Interviewer: A glutamate on one of the target's helices sits among four side chains of our nanobody. The target is a DUF1492 domain-containing protein from Mogibacterium diversum.

Its sequence is: MNINKYLMQIRFLNRKIRRLRADIEILREHCDLCAIELDPNKVQKSRNFSNPIDYVIDKERELNDAIREVDNKRSEIIKMIELVENPKAYEILYMYYVQEYEMKTICEILDITYSWGYKLKKTGLDIIRQKTTQ

The starting nanobody is: EVQLVESGGGVVQPGGSLRLSCAASGSTISDYFLAWYRQAPGKQRELVALISSLGNIESADSVKGRFTISRVNAKDTVYLQMNSLRPEDTALYYCYMFRFVGGSVEGYWGQGTLVTVSS

This is the structural model for those sequences.
Amino acid sequence: MNINKYLMQIRFLNRKIRRLRADIEILREHCDLCAIELDPNKVQKSRNFSNPIDYVIDKERELNDAIREVDNKRSEIIKMIELVENPKAYEILYMYYVQEYEMKTICEILDITYSWGYKLKKTGLDIIRQKTTQ
Amino acid sequence: EVQLVESGGGVVQPGGSLRLSCAASGSTISDYFLAWYRQAPGKQRELVALISSLGNIESADSVKGRFTISRVNAKDTVYLQMNSLRPEDTALYYCYMFRFVGGSVEGYWGQGTLVTVSS
């Protein structure tokens, strides 16, 4: 298995979750009619089953369900990183794939050489490969 | 006792298709990652395709667009649909499944099914 390619999906799923959350914010901003529907002085006891409040509630639930589904897939992929018992290699993989740091930044934060940082990343990926095939 | 049994291998001409099946017994597959590996004579075993317990798919570049992995949890079966077969696809194909168990992996291999692509 190409472990690097598989773990890179975490970055894609991060962006998808951010997009879905932005869609919820847009939905909330466009719910101008919700206050009107709550007014007890409305002209009639409405028979409108598609009122804006019900639409917003139903749509927001749909978007939150989609976020949960995407986050479940993301979390499953992250479990492969959890197989890495080497603490420094684990930290590098998490920072690189989950937190989306670049290797230069990781090495600066951890106060390690670039060469050593890449060796630790390779060590972590090799541990995942060995454990997932045997 | 958990066992994986592959089937569907055979001899086919270039450009042909085969569908491999792998049936699990002794366990359900719902919590498992499922994969097809292959090994050609004199070569190392390589991943062909993988499908996670939640349906996330990964395929080798050499088979992308030609091979499709799928799973039917109700039948405890994983499939590999192989289209546009080439002579270089000739190999012993292995079913593999694994799951995470407390920071480790529990995995099982099948015995393999032979696919031969020749004129």
């Amino acid at each position: 298995m190409n472990i690097n390619k598989y773990l890179m999906q975490i970055r894609f799923l991060n962006r998808k979750i951010r997009r879905l959350r932005a869609d919820i914010e847009i939905l909330r901003e466009h719910c101008d009619l919700c206050a009107i529907e709550l007014d007890p002085n409305k002209v009639q006891k409405s028979r409108n089953f598609s009122n804006p409040i019900d639409y917003v509630i139903d749509k927001e639930r749909e978007l939150n369900d989609a976020i949960r589904e995407v986050d479940n897939k993301r979390s499953e992929i992250i479990k492969m990183i959890e197989l890495v018992e080497n603490p420094k290699a684990y930290e590098i993989l998490y920072m690189y794939y989950v937190q989306e740091y670049e290797m230069k930044t990781i090495c600066e934060i951890l106060d390690i050489t670039y060469s050593w940082g890449y060796k630790l990343k390779k060590t972590g990926l090799d541990i995942i490969r060995q454990k997932t095939t045997q | 006792e958990v066992q994986l049994v592959e089937s569907g291998g055979g001899v086919v001409q270039p450009g042909g298709s085969l569908r491999l099946s792998c049936a699990a017994s002794g366990s359900t597959i719902s919590d498992y990652f499922l994969a097809w590996y292959r090994q050609a004579p004199g070569k190392q075993r390589e991943l062909v395709a993988l499908i996670s317990s939640l349906g996330n798919i990964e395929s080798a570049d050499s088979v992308k667009g030609r091979f499709t992995i799928s799973r039917v949890n109700a039948k405890d079966t994983v499939y590999l649909q192989m289209n546009s077969l080439r002579p270089e696809d000739t190999a012993l194909y292995y079913c593999y499944m694994f799951r995470f168990v407390g920071g480790s992996v529990e995995g099982y291999w099948g015995q393999g099914t032979l696919v031969t692509v020749s004129s």

How do they meet?

Designer: Every structure here, and every gain, loss or unchanged result, is computed rather than measured. Numbering runs sequentially along each chain, with no antibody scheme. That glutamate, Glu76, meets the binder's CDR1 and CDR2 loops. CDR2 also reaches the target's N-terminal region, while CDR3 covers target Met80, Leu83 and the C-terminal end.

Interviewer: The first round is Glu58→Arg, in the binder's CDR2. What happens?

Designer: Predicted affinity falls sharply, so the starting design remains the running best. Glu58 lies against target Lys5 and Tyr6, whereas the arginine variant cannot be placed reliably. A larger side chain without the negative charge may be a poor neighbour for that lysine.

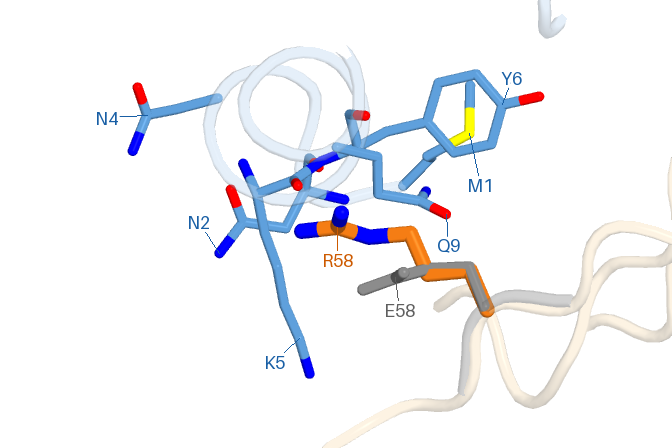
Glu58→Arg overlaid on the earlier pose near target Lys5 and Tyr6, with the old side chain gray, the new one orange and target residues blue. Each close-up shows one of several predicted models, with close polar atoms joined by dashes; the text follows the consensus of the predictions, so the two can differ.

Interviewer: And Tyr96→Phe, in CDR3?

Designer: It is predicted to be very harmful. Tyr96 rests on target Thr132 and Thr133 and hydrogen-bonds to the Thr132 backbone. Phenylalanine lacks only the hydroxyl, yet gives no dependable pose, suggesting that this bond anchors the loop.

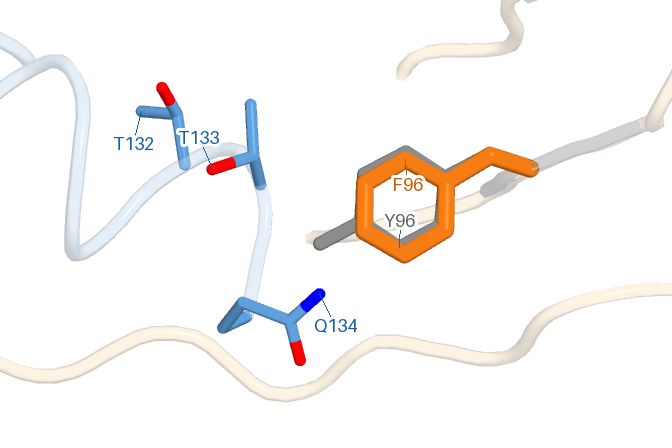
Tyr96→Phe overlaid on the earlier pose, beside target Thr132 and Thr133.

Interviewer: What about Phe33→Leu, in CDR1?

Designer: It is predicted to be harmless, but is not kept. Phenylalanine presses against target Glu76 and Met80, which leucine only grazes. New contacts elsewhere, including binder Leu50 with target Tyr6, may compensate.

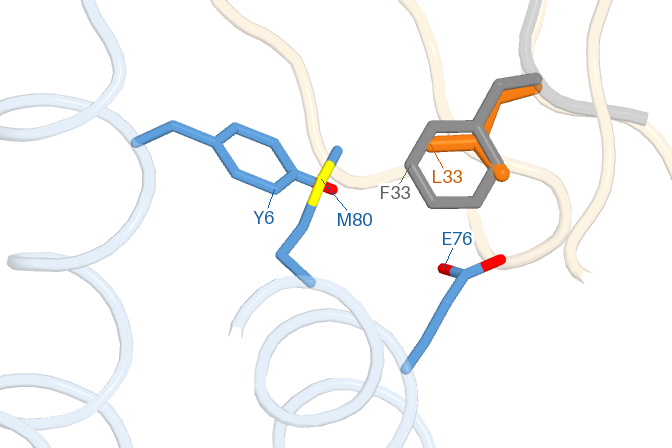
Phe33→Leu with target Tyr6, Glu76 and Met80.

Interviewer: And Phe100→Leu, in CDR3?

Designer: Predicted affinity holds about steady, and Phe100 stays. Both side chains cover target Lys79, Met80 and Leu83, so this patch seems to accept a hydrophobic partner with or without a ring.

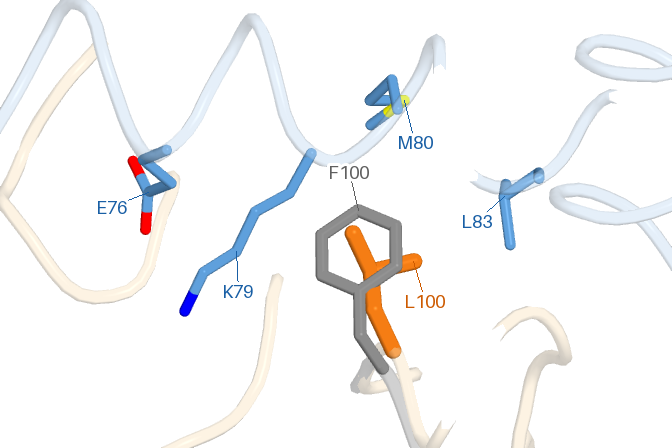
Phe100→Leu with target Lys79, Met80 and Leu83.

Interviewer: How does Ser53→Pro fare, in CDR2?

Designer: It outperforms in silico and becomes the running best. Serine hydrogen-bonds to target Glu76 through both backbone and side chain, while proline hardly reaches it. Binder Asn56, however, leaves target Gln9 to bond with Glu76 and the Lys73 backbone and lean on Ile77. Proline restricts the backbone, which may favor this loop arrangement.

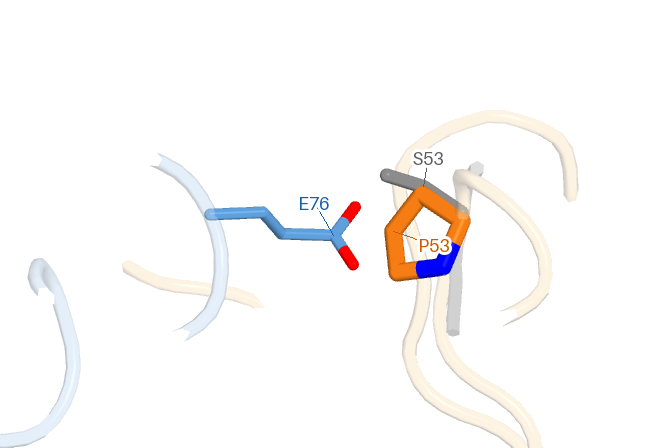
Ser53→Pro beside target Glu76.

Interviewer: Next door, what does Ser52→Val do?

Designer: It brings a large predicted loss. Ser52 hydrogen-bonds to target Glu76, and with valine no convincing complex emerges. A branched, nonpolar group may fit badly so close to the carboxylate.

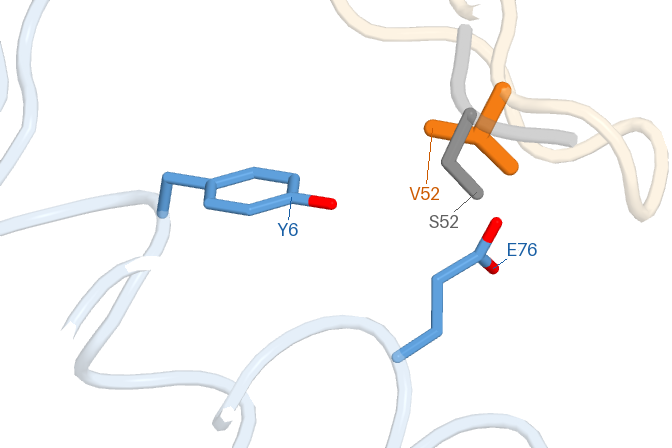
Ser52→Val with target Tyr6 and Glu76.

Interviewer: And Pro53→His?

Designer: It underperforms badly in silico, so proline stays. The light touch on target Glu76 gives way to an uncertain pose. So small a contact explains little, though added bulk or lost rigidity could be responsible.

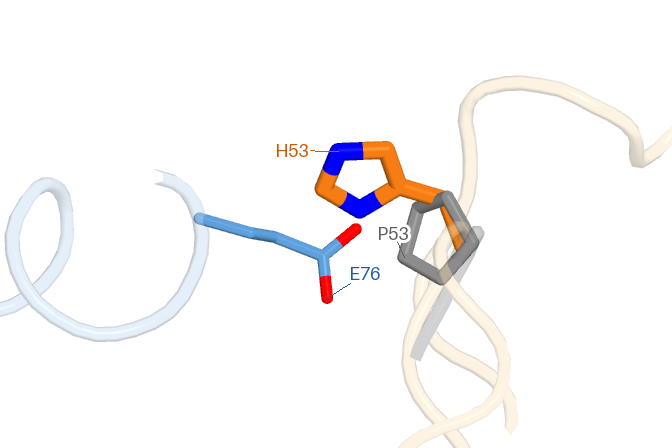
Pro53→His overlaid on the earlier pose, beside target Glu76.

Interviewer: What comes of Asn56→Tyr, also in CDR2?

Designer: Predicted affinity rises, and this mutation joins Pro53 in the running best. Tyrosine gives up asparagine's contacts with target Lys73, Glu76 and Ile77 and lies against Tyr6 and Gln9. Binder Phe33 gains target Met1 and Tyr6, and binder Glu58 gains Met1, while Phe33 and Ser52 let go of Glu76. Packing around the target's N-terminus appears to outweigh the lost hydrogen bonds.

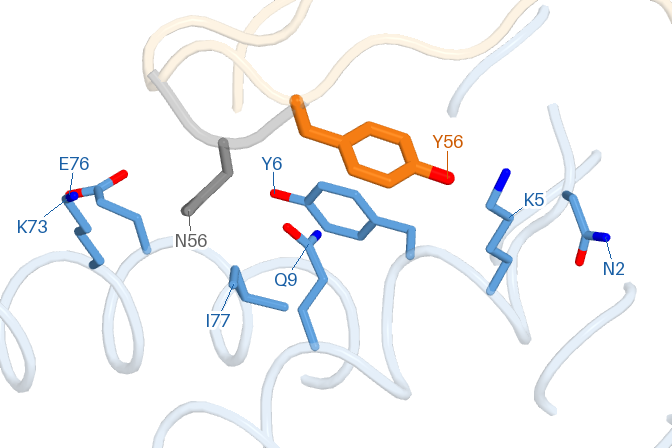
Asn56→Tyr with target Tyr6, Gln9, Lys73, Glu76 and Ile77.

Interviewer: How about Glu58→Tyr on that design?

Designer: The predicted loss is large. Glu58 now touches target Met1 and Asn2 and hydrogen-bonds to the Asn2 backbone, while the tyrosine variant has no trustworthy placement. Like arginine, it adds bulk and removes a carboxylate, and either could matter.

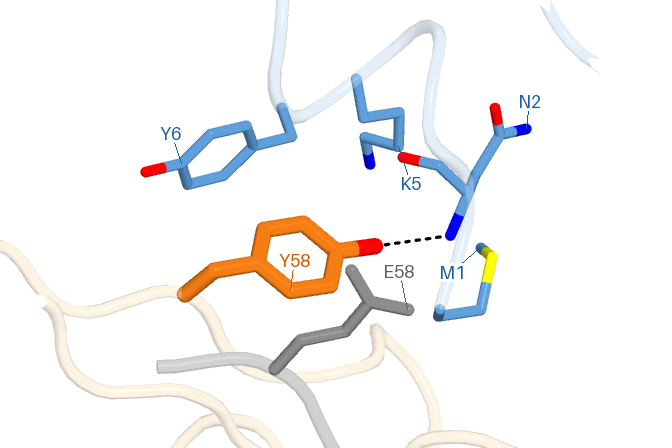
Glu58→Tyr with target Met1, Asn2, Lys5 and Tyr6.

Interviewer: And Ser104→Gly, in CDR3?

Designer: It is neutral in silico and is not carried forward. Either residue only brushes target Leu83, so this side chain probably contributes little.

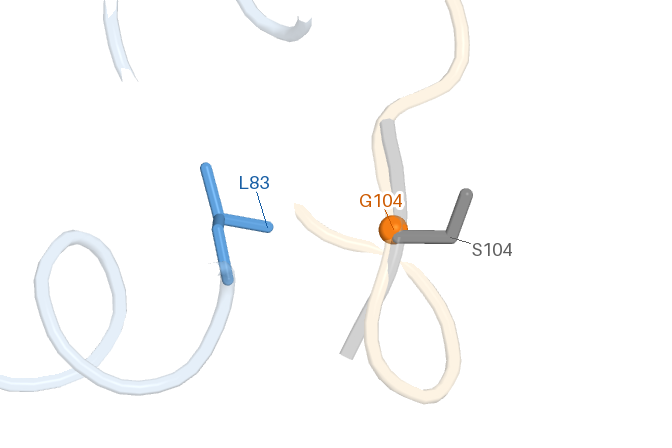
Ser104→Gly beside target Leu83.

Interviewer: What does Tyr96→Leu do?

Designer: Predicted affinity falls steeply. Leucine offers neither the ring that rests on target Thr132 and Thr133 nor the hydroxyl that bonds to the backbone, and the pose is unresolved. Together with the phenylalanine result, this points to a need for the hydroxyl.

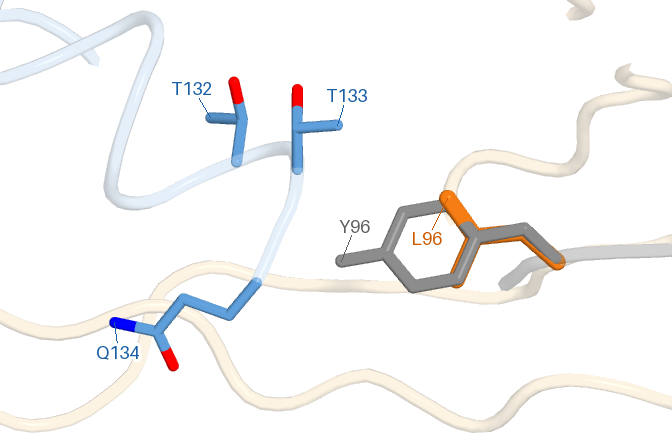
Tyr96→Leu overlaid on the earlier pose, beside target Thr132 and Thr133.

Interviewer: The next round is Tyr56→Thr. How does it compare?

Designer: It underperforms the running best by a wide margin in silico. Threonine only skims target Tyr6, Gln9 and their neighbours. Binder Phe33 and Ser52 regain target Glu76, but the N-terminal contacts that arrived with tyrosine disappear. Threonine is probably too short to replace the ring.

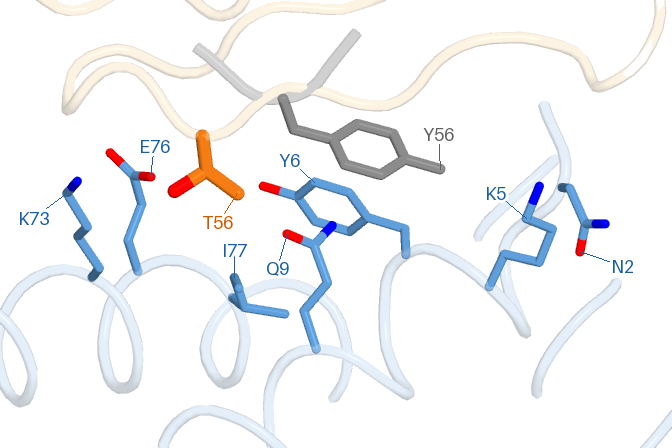
Tyr56→Thr with target Tyr6, Gln9, Lys73, Glu76 and Ile77.

Interviewer: And Tyr56→Gln?

Designer: That is also predicted to be very harmful, with no credible binding arrangement. Glutamine reaches farther than threonine, but presumably cannot match the flat face that tyrosine offers target Tyr6 and Gln9.

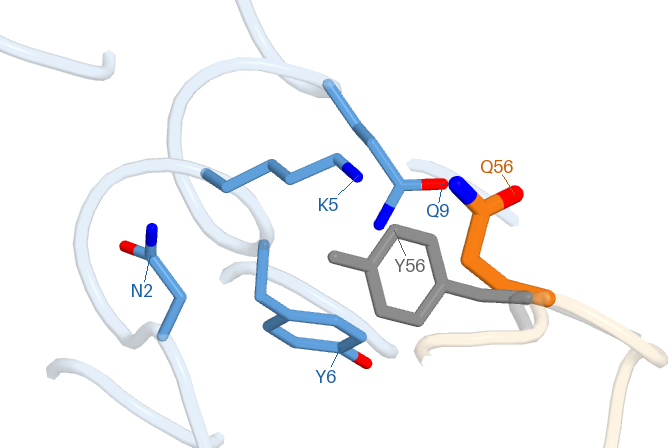
Tyr56→Gln overlaid on the earlier pose, near target Tyr6 and Gln9.

Interviewer: What about Val105→Met, in CDR3?

Designer: It gives a large predicted loss. Valine nestles among target Leu83, Lys131 and Thr132, while the methionine variant cannot be positioned with confidence. The space may suit only a compact side chain.

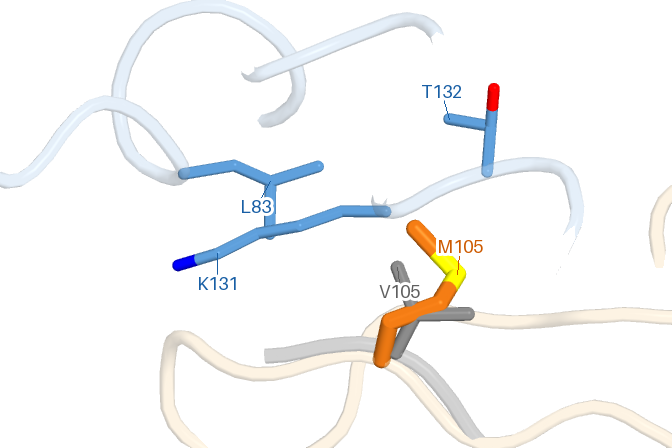
Val105→Met with target Leu83, Lys131 and Thr132.

Interviewer: Phe33→Leu returns, now alongside Pro53 and Tyr56. What happens?

Designer: This time it is predicted to be harmful. Phenylalanine now spans target Met1, Tyr6 and Met80, and leucine keeps only Tyr6. The ring seems to matter more in this arrangement, so a mutation tolerated in one design can be costly in another.

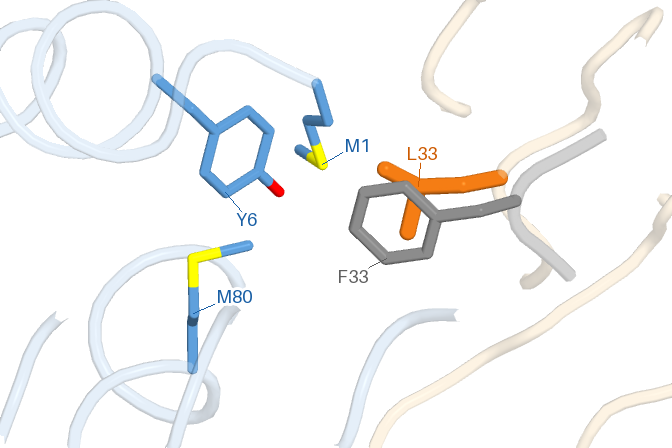
Phe33→Leu with target Met1, Tyr6 and Met80.

Interviewer: And Phe98→Gly, in CDR3?

Designer: Predicted affinity falls a long way. Glycine removes the ring that lies on target Thr132, and no reliable pose remains. Lost packing and a looser loop are both plausible causes.

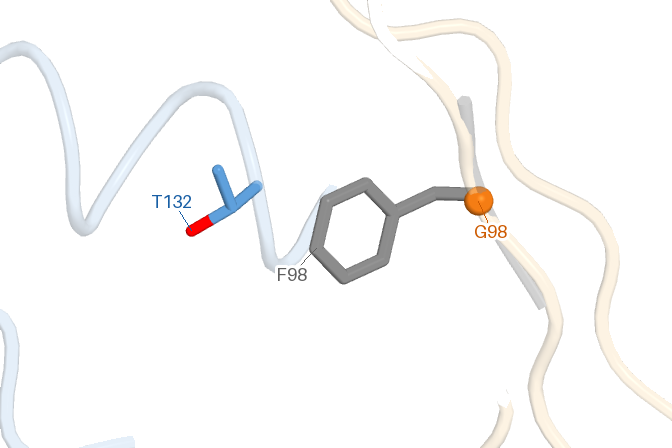
Phe98→Gly overlaid on the earlier pose, beside target Thr132.

Interviewer: What about Phe98→Trp?

Designer: It is predicted to be harmless, and Phe98 stays. Tryptophan keeps target Thr132 and adds Met80, while binder Tyr96 gains a hydrogen bond to the target's Gln134 backbone. There seems to be room for a larger ring, though the extra contacts bring no clear benefit.

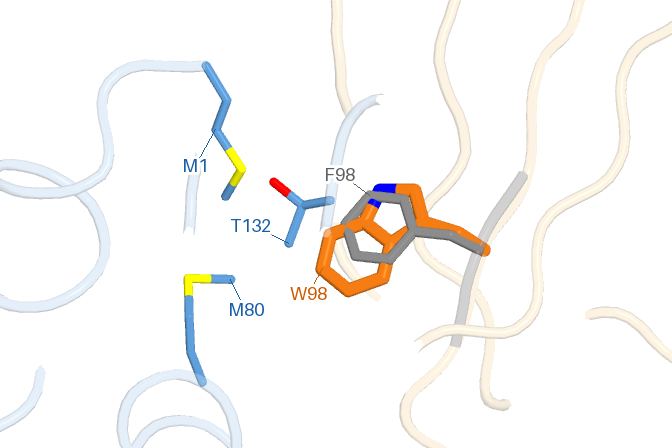
Phe98→Trp with target Met1, Met80 and Thr132.

Interviewer: And Tyr56→Trp?

Designer: It underperforms in silico, though less severely than threonine or glutamine. Tryptophan retains target Tyr6 and Gln9 and adds Lys5, so the contacts alone do not explain the loss. Tyrosine's size or shape may simply fit better.

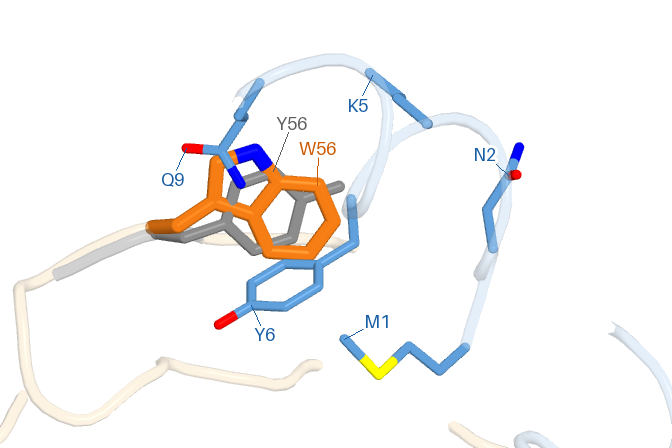
Tyr56→Trp with target Lys5, Tyr6 and Gln9.

Interviewer: Which design comes out best overall?

Designer: The one carrying Ser53→Pro and Asn56→Tyr. It far outperforms the start in silico, although confidence in its modelled interface is only moderate.

Its sequence is: EVQLVESGGGVVQPGGSLRLSCAASGSTISDYFLAWYRQAPGKQRELVALISPLGYIESADSVKGRFTISRVNAKDTVYLQMNSLRPEDTALYYCYMFRFVGGSVEGYWGQGTLVTVSS

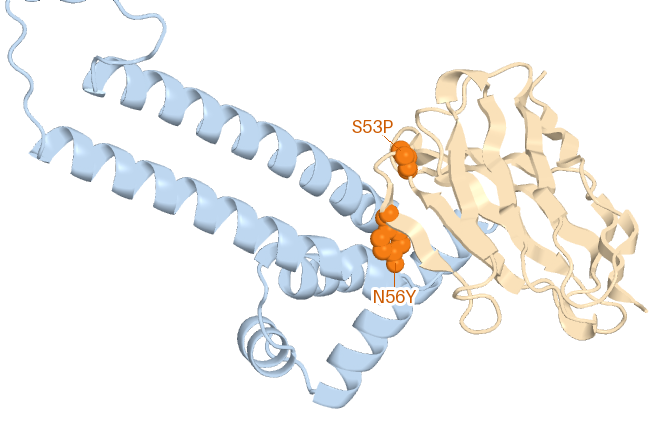
The final complex, with the target pale blue, the binder pale orange and the side chains of binder Pro53 and Tyr56 as orange spheres.

Interviewer: So what does this target want from a binder?

Designer: The predictions favor holding both ends of the target chain and the helical patch around Met80. At the N-terminal end, they favor the binder's Tyr56 against target Tyr6 and Gln9, its Phe33 across Met1, Tyr6 and Met80, and its Glu58 at the Asn2 backbone. Within CDR2, they prefer proline at 53 and a small, polar serine at 52.

At the C-terminal end, they favor binder Tyr96 with its hydroxyl on the target's Thr132 backbone, an aromatic ring at 98 and a compact valine at 105. Binder position 100 accepts phenylalanine or leucine against target Met80 and Leu83, and 104 takes serine or glycine.

They argue against replacing the binder's tyrosine at 56 or 96, stripping the ring from 98 or, once Tyr56 is present, from 33, and putting bulkier residues at 52, 53, 58 or 105.